Mutations in a minibinder designed against 4-hydroxybenzoyl-CoA thioesterase

The target was 4-hydroxybenzoyl-CoA thioesterase from Pseudomonadota.

Target sequence: MENAGVETLRGVVHPWFCDSMGHMSVQHQMPLLDNAVYHLLGEFGPVTEVVGDRRLGWADVRHEIQYLHELVAGDLLVLRSGLVSVGRSSLRHRTAMVRRSDGRVCTIMEGVTVRFDLDARVSIPLTDEHRARAAGLMLPSLPQSQ

Starting binder sequence: DDALRAAIREFIELMFGPDGANPDALSTTTIRYAGLSADSNESLLDQVLREDADADPSQPLTEEEYEEGLRRVEPWFYRLLGH

Predicted complex (target, then binder):
């Protein structure tokens, strides 16, 4: 387990992120999670690039976000991200939002993102270079219980 | 020390565990992006599910690798907490 993901963001729960109950609202968590995904994709090179006459990028397909513990003003956050699997055109990835005070994972996001031709609006295969970079970002999986 | 070990185990179970609902979650948000591929009426999600049927999954750890990994994760987890 030398690869427990990469750090993709640090943040703080500002008071204006919190709702009337004093908890960080979902709406303010989303920008942090989205920024973390950008930094994860940035491990593959520029998030948007031109190759020949093609504008290439990434398209989000699905996010599933689970909120595990409430966050309050003053909490310090570290986000860590890694890959769960690599498909023909897709990256399945995971991001944990960790509270620094106690190390608890307060939010976990599971996502699917595809390599995308931005002009033609179609998914395209990952390159061999993408697959080589992905190998260093792969999270291990837990031992199977019998 | 016990609290730290519990946090490390929780992190590993959430980050390295299977996808899916956590029964202890306070709430869940699911976002499906309504993108269609320009060359079909198929959603990008359905395209991914079809194309990735044979995708390479992450490799499972052996019990020995898991135990060694807990020891390796501990130092960076201390750094994360500011120790």
């Amino acid at each position: 387990m030398e690869n427990a993901g990469v750090e993709t963001l640090r943040g703080v729960v500002h008071p204006w992120f919190c709702d009337s109950m004093g908890h960080m609202s979902v709406q303010h968590q989303m920008p942090l999670l989205d920024n973390a995904v950008y930094h994860l994709l940035g491990e593959f090179g520029p998030v948007t690039e031109v190759v020949g006459d093609r504008r290439l990028g990434w398209a989000d397909v699905r996010h599933e976000i689970q909120y595990l513990h409430e966050l309050v003003a003053g909490d310090l956050l570290v986000l860590r991200s890694g890959l769960v699997s690599v498909g023909r055109s897709s990256l399945r990835h995971r991001t944990a939002m960790v509270r620094r005070s106690d190390g608890r994972v307060c939010t976990i996001m599971e996502g699917v993102t595809v390599r995308f031709d931005l002009d033609a609006r179609v998914s395209i295969p990952l390159t061999d270079e993408h697959r080589a970079r992905a190998a260093g970002l792969m999270l291990p999986s837990l031992p199977q219980s019998q | 020390d016990d609290a730290l070990r519990a946090a490390i185990r929780e992190f590993i179970e959430l980050m390295f565990g299977p996808d899916g609902a956590n029964p202890d979650a306070l709430s869940t948000t699911t976002i499906r992006y309504a993108g269609l591929s320009a060359d079909s009426n198929e959603s990008l999600l359905d395209q991914v599910l079809r194309e990735d049927a044979d995708a390479d999954p992450s490799q499972p750890l052996t019990e020995e690798e898991y135990e060694e990994g807990l020891r390796r994760v501990e130092p960076w987890f201390y750094r994360l907490l500011g120790h």

All structures here were modeled, and every effect on binding is a prediction drawn from them.

The first mutant carried S27→G in the binder's strand, where S27 hydrogen-bonded to target Y67 backbone to backbone. Predicted binding was essentially unchanged, and the starting design was retained. G27 made the same bond, and binder T28 came to rest against target Q66. The serine side chain was probably dispensable because this pairing used only the main chain.

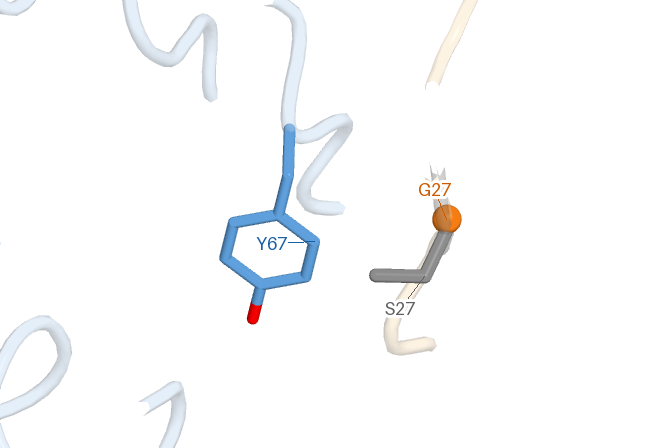
Binder S27→G beside target Y67, with the old side chain in gray, the new one in orange and target residues in blue. Dashes in these pictures mark polar contacts in a single prediction; some don't hold up in repeat predictions, and the text doesn't count them.

The next mutant combined L26→V, T29→M, P60→V and W76→Q. Binder L26 had lain against target Y67, L68, H69 and E70, and T29 had hydrogen-bonded to target I65 and Y67. P60 had only grazed target S141 and L142, while W76 had packed against target A4 and R80. This mutant came out behind in the prediction and was dropped. V26 kept only a backbone bond to target Y67, and V60 and Q76 hardly reached the target. M29 packed against target V26, M30 and Y67 but lost the hydrogen bond to Y67. Reduced packing at binder positions 26 and 76 may have outweighed the methionine's gains, although the effects could not be separated.

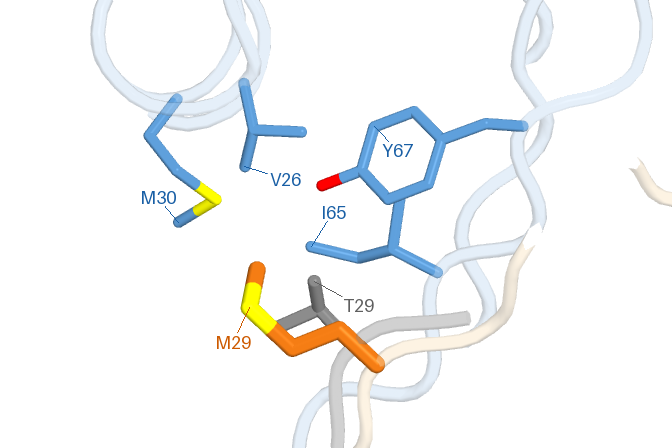
Binder T29→M with target V26, M30, I65 and Y67.

A25→Y enlarged a binder loop residue that had only brushed target Q66, Y67 and L68. The mutant was a much poorer predicted binder than the starting design, and the model could not place it reliably. A bulky ring just ahead of the paired strand may have crowded the target or distorted the loop.

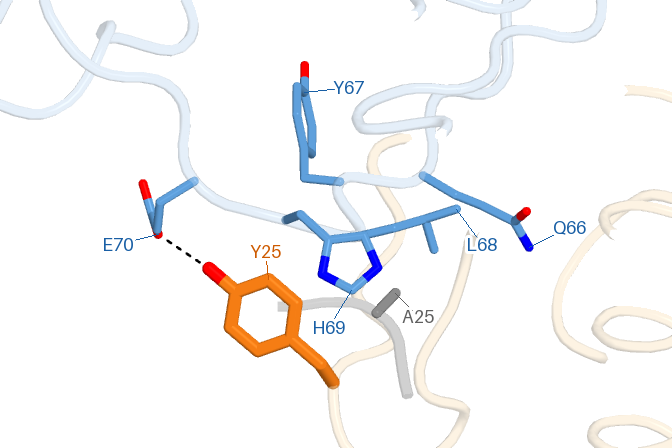
Binder A25→Y near target Q66 through E70.

I31→S altered a binder strand residue that packed against target M30 and paired with the backbone of target H63. Predicted binding was far weaker, with no dependable bound structure. Serine can make the same backbone bond, but it offers little nonpolar surface and favors strands less than isoleucine does. Either difference could have loosened the pairing.

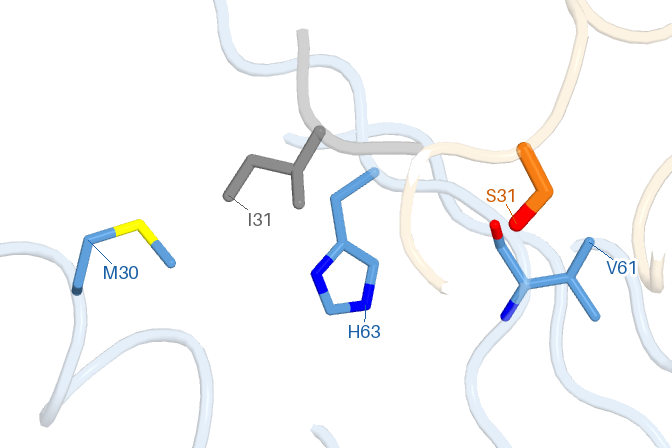
Binder I31→S, laid onto the earlier pose, with target M30, V61 and H63.

F16→E was made in the binder's first helix. F16 had nestled among target A4, L139, P140 and L142 and bonded to the L142 backbone. By the model, this mutant was much less likely to bind, and its position on the target was uncertain. Replacing an aromatic ring with a carboxylate in such nonpolar surroundings probably cost both packing and favorable contact with water.

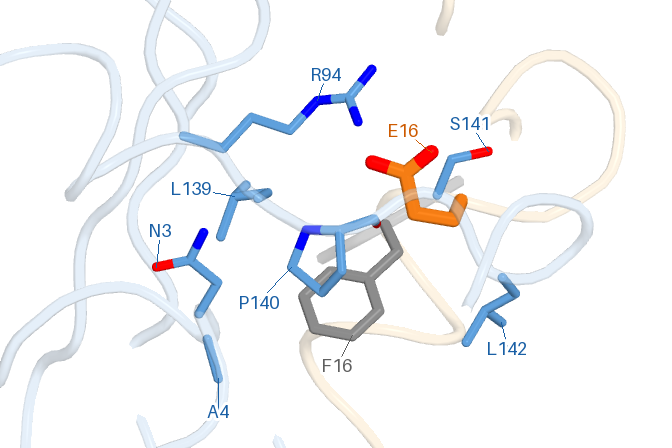
Binder F16→E with target A4, L139, P140 and L142.

L26→A, on its own, shortened the binder leucine that covered target Y67 through E70. The mutant was expected to be a weaker binder than the starting design. A26 retained the backbone bond to target Y67 but none of the packing. Valine had lost the same contacts, which suggested that the position needed the reach of leucine.

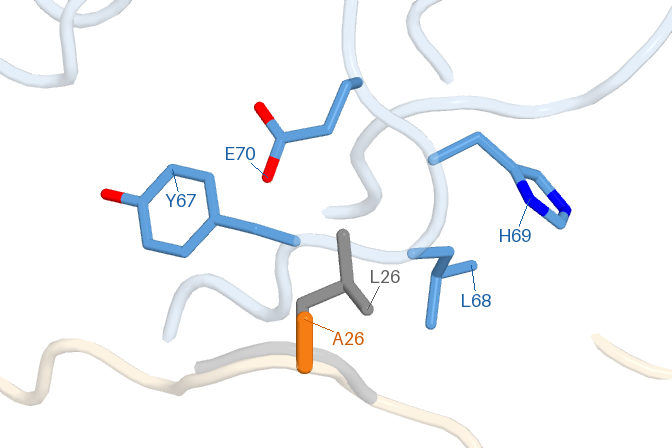
Binder L26→A with target Y67, L68, H69 and E70.

L26→D replaced the same leucine, beside target Y67 through E70, with an acidic residue. This mutant fell far behind in the prediction and yielded no trustworthy complex. Its larger penalty relative to alanine suggested a cost beyond lost packing, perhaps repulsion from target E70.

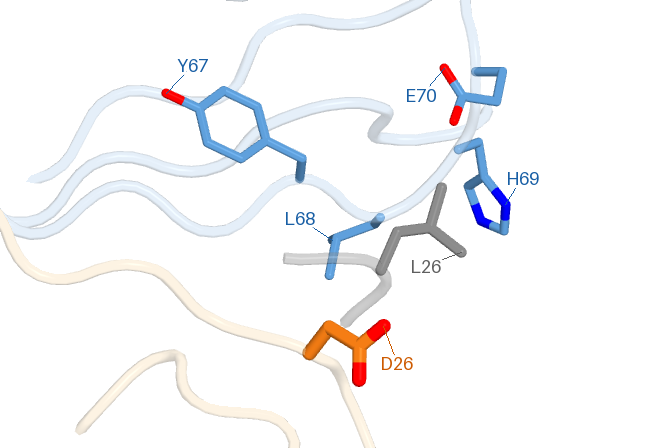
Binder L26→D, laid onto the earlier pose, with target Y67 through E70.

E51→L changed a glutamate in the binder's second helix that lay against target R88 and formed a salt bridge with it. Predicted binding was much weaker, and no arrangement was well supported. Leucine cannot pair with an arginine's charge, so loss of the salt bridge was the simplest explanation.

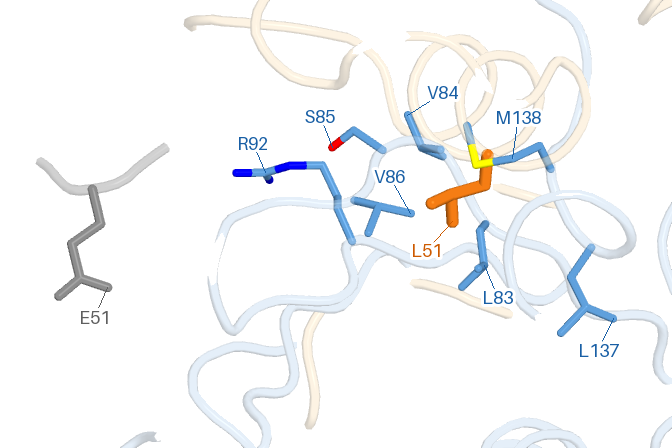
Binder E51→L, laid onto the earlier pose, with target V84, S85, V86 and R92.

Another mutant carried A7→K, F11→W, V48→Q and G69→S. Binder A7 had touched target G103, F11 had packed against target R80, V98 and V105, and V48 against target S90 and V112. G69 had scarcely met target M1. The combination was a far poorer predicted binder and lacked a credible pose. Larger residues at binder positions 7 and 11 may have crowded the interface, and glutamine may have suited target V112 badly, but no single cause was established.

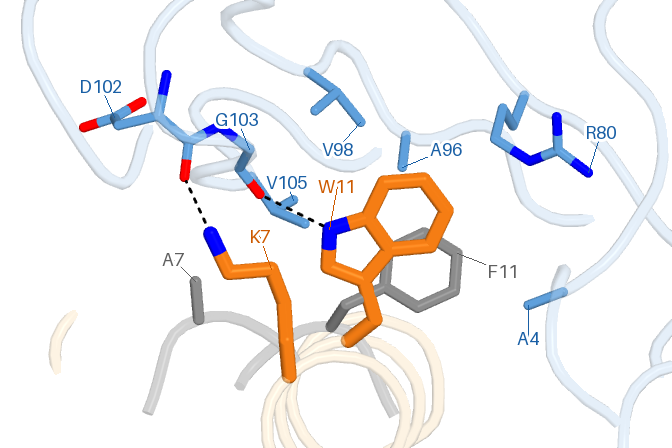
Binder F11→W and A7→K with target A4, R80, V98, G103 and V105.

L14→S, M15→A, S37→D and L44→Y were tested together. Binder L14 had rested on target L68 and V105, M15 on target S81, R94, A96, I108 and L139, and L44 on target F116. S37 had made slight contact with target R121 and V122. The model rated this mutant much less likely to bind and could not settle on a pose. Shortening L14 and M15 plausibly removed much of the first helix's nonpolar contact, although the other mutations may have contributed.

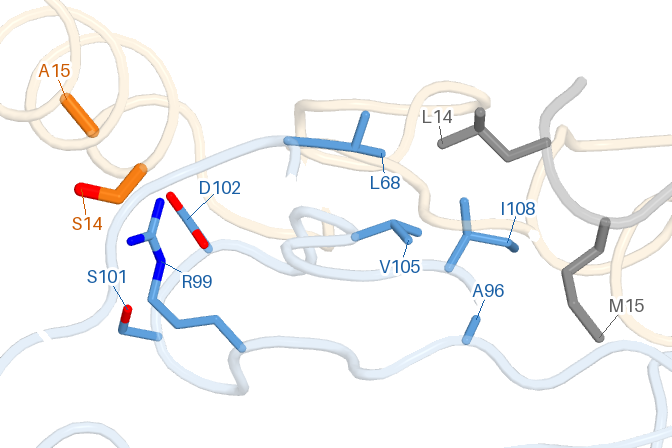
Binder M15→A and L14→S, laid onto the earlier pose, with target L68, A96, V105 and I108.

The following mutant combined A6→E, T28→R, S37→K and Q59→P, again in the starting design. Binder A6 had no persistent target contact, T28 and S37 had only glancing ones, and Q59 bonded to the backbone of target S141. Predicted binding was stronger, and this became the best design so far, with all four mutations carried forward. E6 formed a salt bridge with target R104, R28 packed along target Q66, and K37 paired with the backbone of target S123. P59, which has no amide hydrogen, lost the S141 bond. Elsewhere, binder T30 gained a hydrogen bond to target E64, while binder Y33 and A38 lost bonds to target H63 and R121, respectively. Recruiting underused positions probably outweighed these losses, but no individual mutation could be credited.

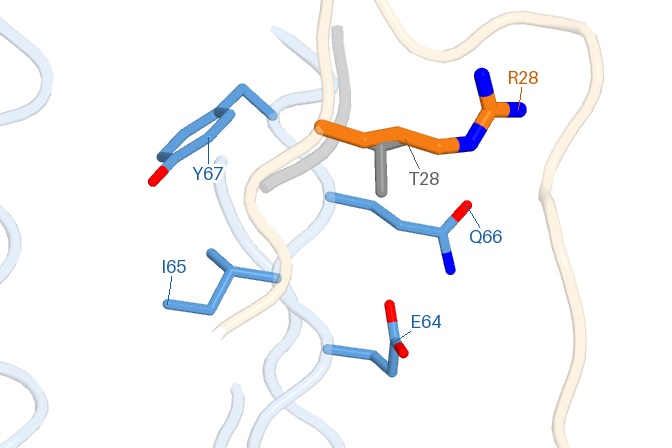
Binder T28→R with target E64, I65, Q66 and Y67.

E6→Q, S27→F, D39→Y and E65→M were then added to that design. Binder E6 had paired with target R104, S27 had bonded to target Y67, and D39 had skimmed target V122 and S123. E65 had lain along target L142, P143 and Q144, with a hydrogen bond to the Q144 backbone. The mutant was expected to be a much weaker binder and was discarded. Q6 and Y39 made no lasting contacts, M65 touched only target L142, and binder E10 lost hydrogen bonds to target H69 and V105. F27 added packing against target V26 and Y67, which apparently could not offset the lost polar interactions.

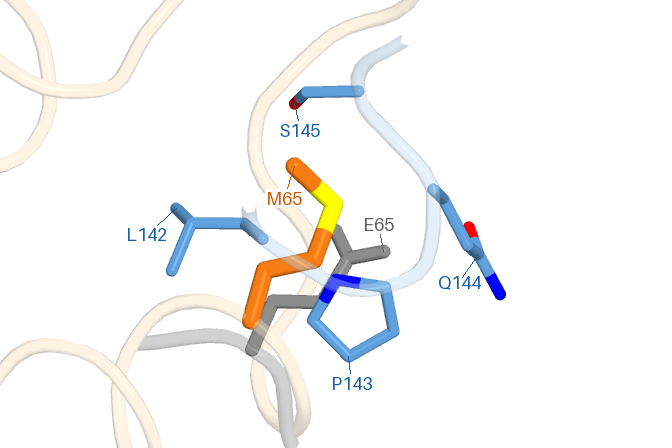
Binder E65→M with target L142, P143, Q144 and S145.

A further mutant carried N22→S, T29→Q, Y33→H and P59→E. Binder N22 had contacted target Q66 and L68, T29 had packed against and bonded to target I65 and Y67, and Y33 had covered target D60, V61 and R62. P59 had just reached target Q144. The mutant came out far behind the best design so far in the prediction, without a reliable pose. Changing both T29 and Y33 may have undermined the strand pairing, though neither was tested alone.

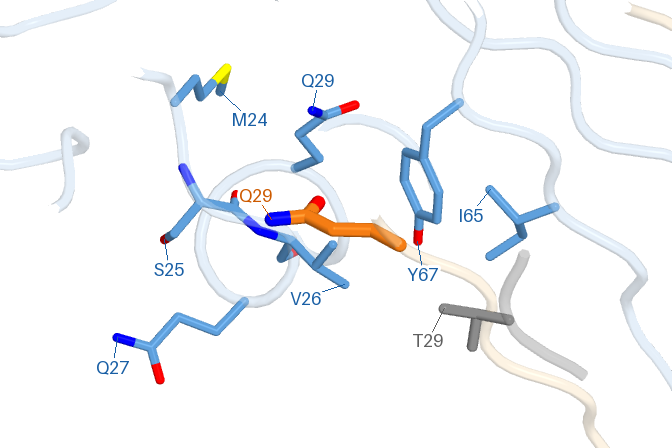
Binder T29→Q, laid onto the earlier pose, with target V26, I65 and Y67.

P57→R replaced a binder loop proline that had no consistent contact with the target. This mutant was a better predicted binder and became the best design so far. R57 packed against target S85, despite lying near the like charge of target R92. Binder I12 and F16 gained packing against target M1, and I12 also against target L142, while binder F11, L14 and M15 lost some of theirs. The arginine's reach or a more flexible loop may have helped, but the contacts did not distinguish these explanations.

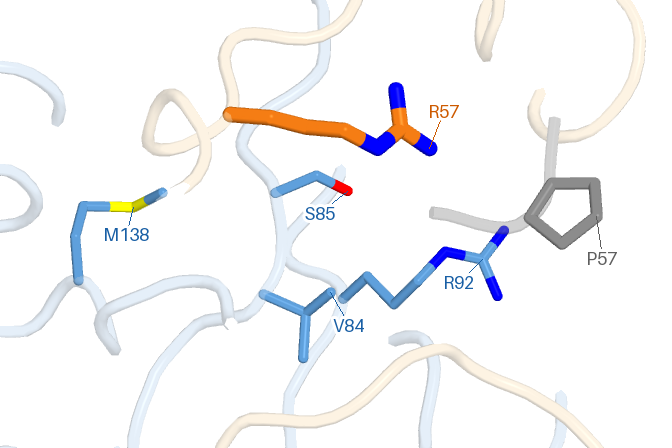
Binder P57→R, with the old binder laid onto the new pose, beside target V84, S85, R92 and M138.

A21→R lengthened a binder loop residue that made marginal contact with target Q66. Predicted binding stayed about level, and the mutation was not kept. R21 engaged Q66 no more than alanine had, probably because it remained largely in solvent.

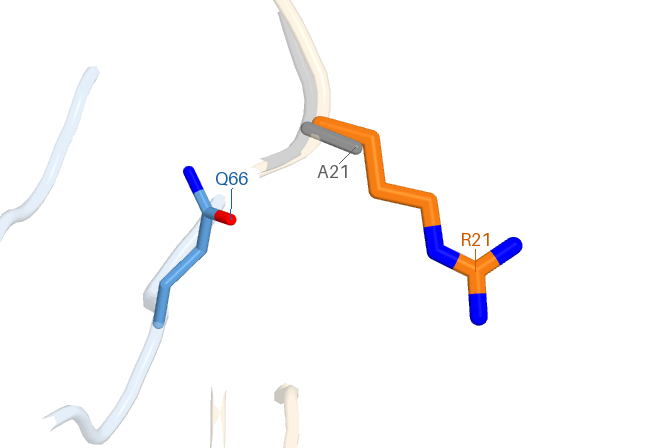
Binder A21→R near target Q66.

F11→Y, F16→L, G20→T and S27→Y were also combined. Binder F11 had packed against target V98 and V105, and F16 against target M1, A4, L139, P140 and L142. G20 and S27 had used their backbones to bond to target Q66 and Y67, respectively. By the model, the mutant was far less likely to bind than the best design so far, and no convincing complex emerged. Altered fit at the phenylalanine sites or strain in the glycine loop could have been responsible.

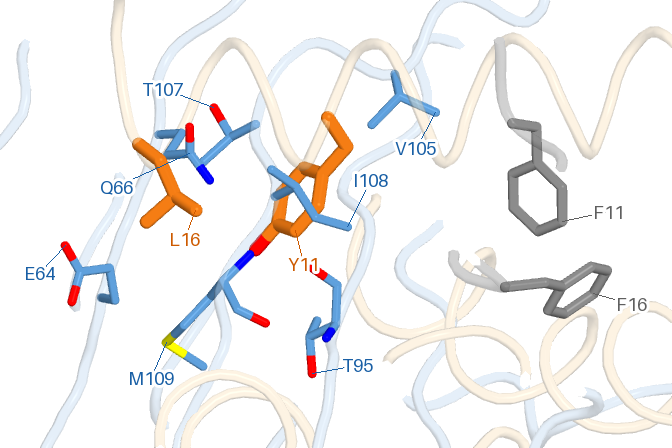
Binder F16→L and F11→Y, laid onto the earlier pose, with target E64, Q66, V105 and I108.

The best design overall carried A6→E, T28→R, S37→K, P57→R and Q59→P. It was expected to be a much stronger binder than the starting design, and its interface was modeled with confidence.

Final binder sequence: DDALREAIREFIELMFGPDGANPDALSRTTIRYAGLKADSNESLLDQVLREDADADRSPPLTEEEYEEGLRRVEPWFYRLLGH

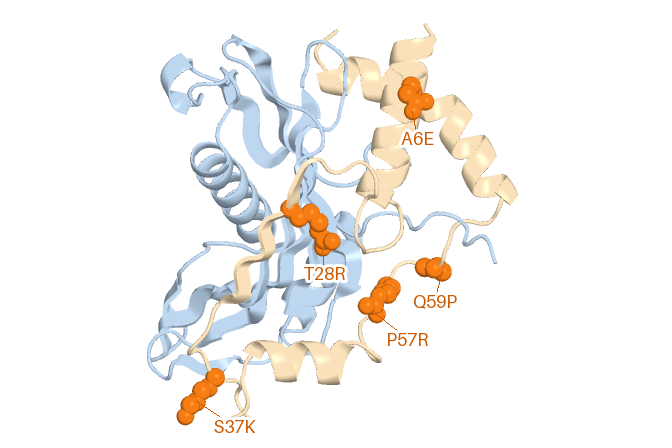
The final complex, with the target in pale blue, the binder in pale orange and side chains that differ from the start as orange spheres.

Overall, the predictions favored a binder strand paired with the backbone of target V61 through Y67, with a nonpolar residue of leucine's length at binder position 26 and isoleucine at 31. They also favored an aromatic F16 against target L139, P140 and L142, an acidic E51 opposite target R88, and arginine at binder position 57 beside target S85. Support for retaining binder F11, L14, M15, T29 and Y33 came from their contacts and from combined mutations, so it was less direct. Predicted gains arose mostly at positions that had made little contact, while glycine at binder position 27 and arginine at 21 were neutral. The predictions argued against an acid at binder position 16 or 26, a shorter side chain at 26, a small polar one at 31, a bulky ring at 25, and removal of the charge at 51.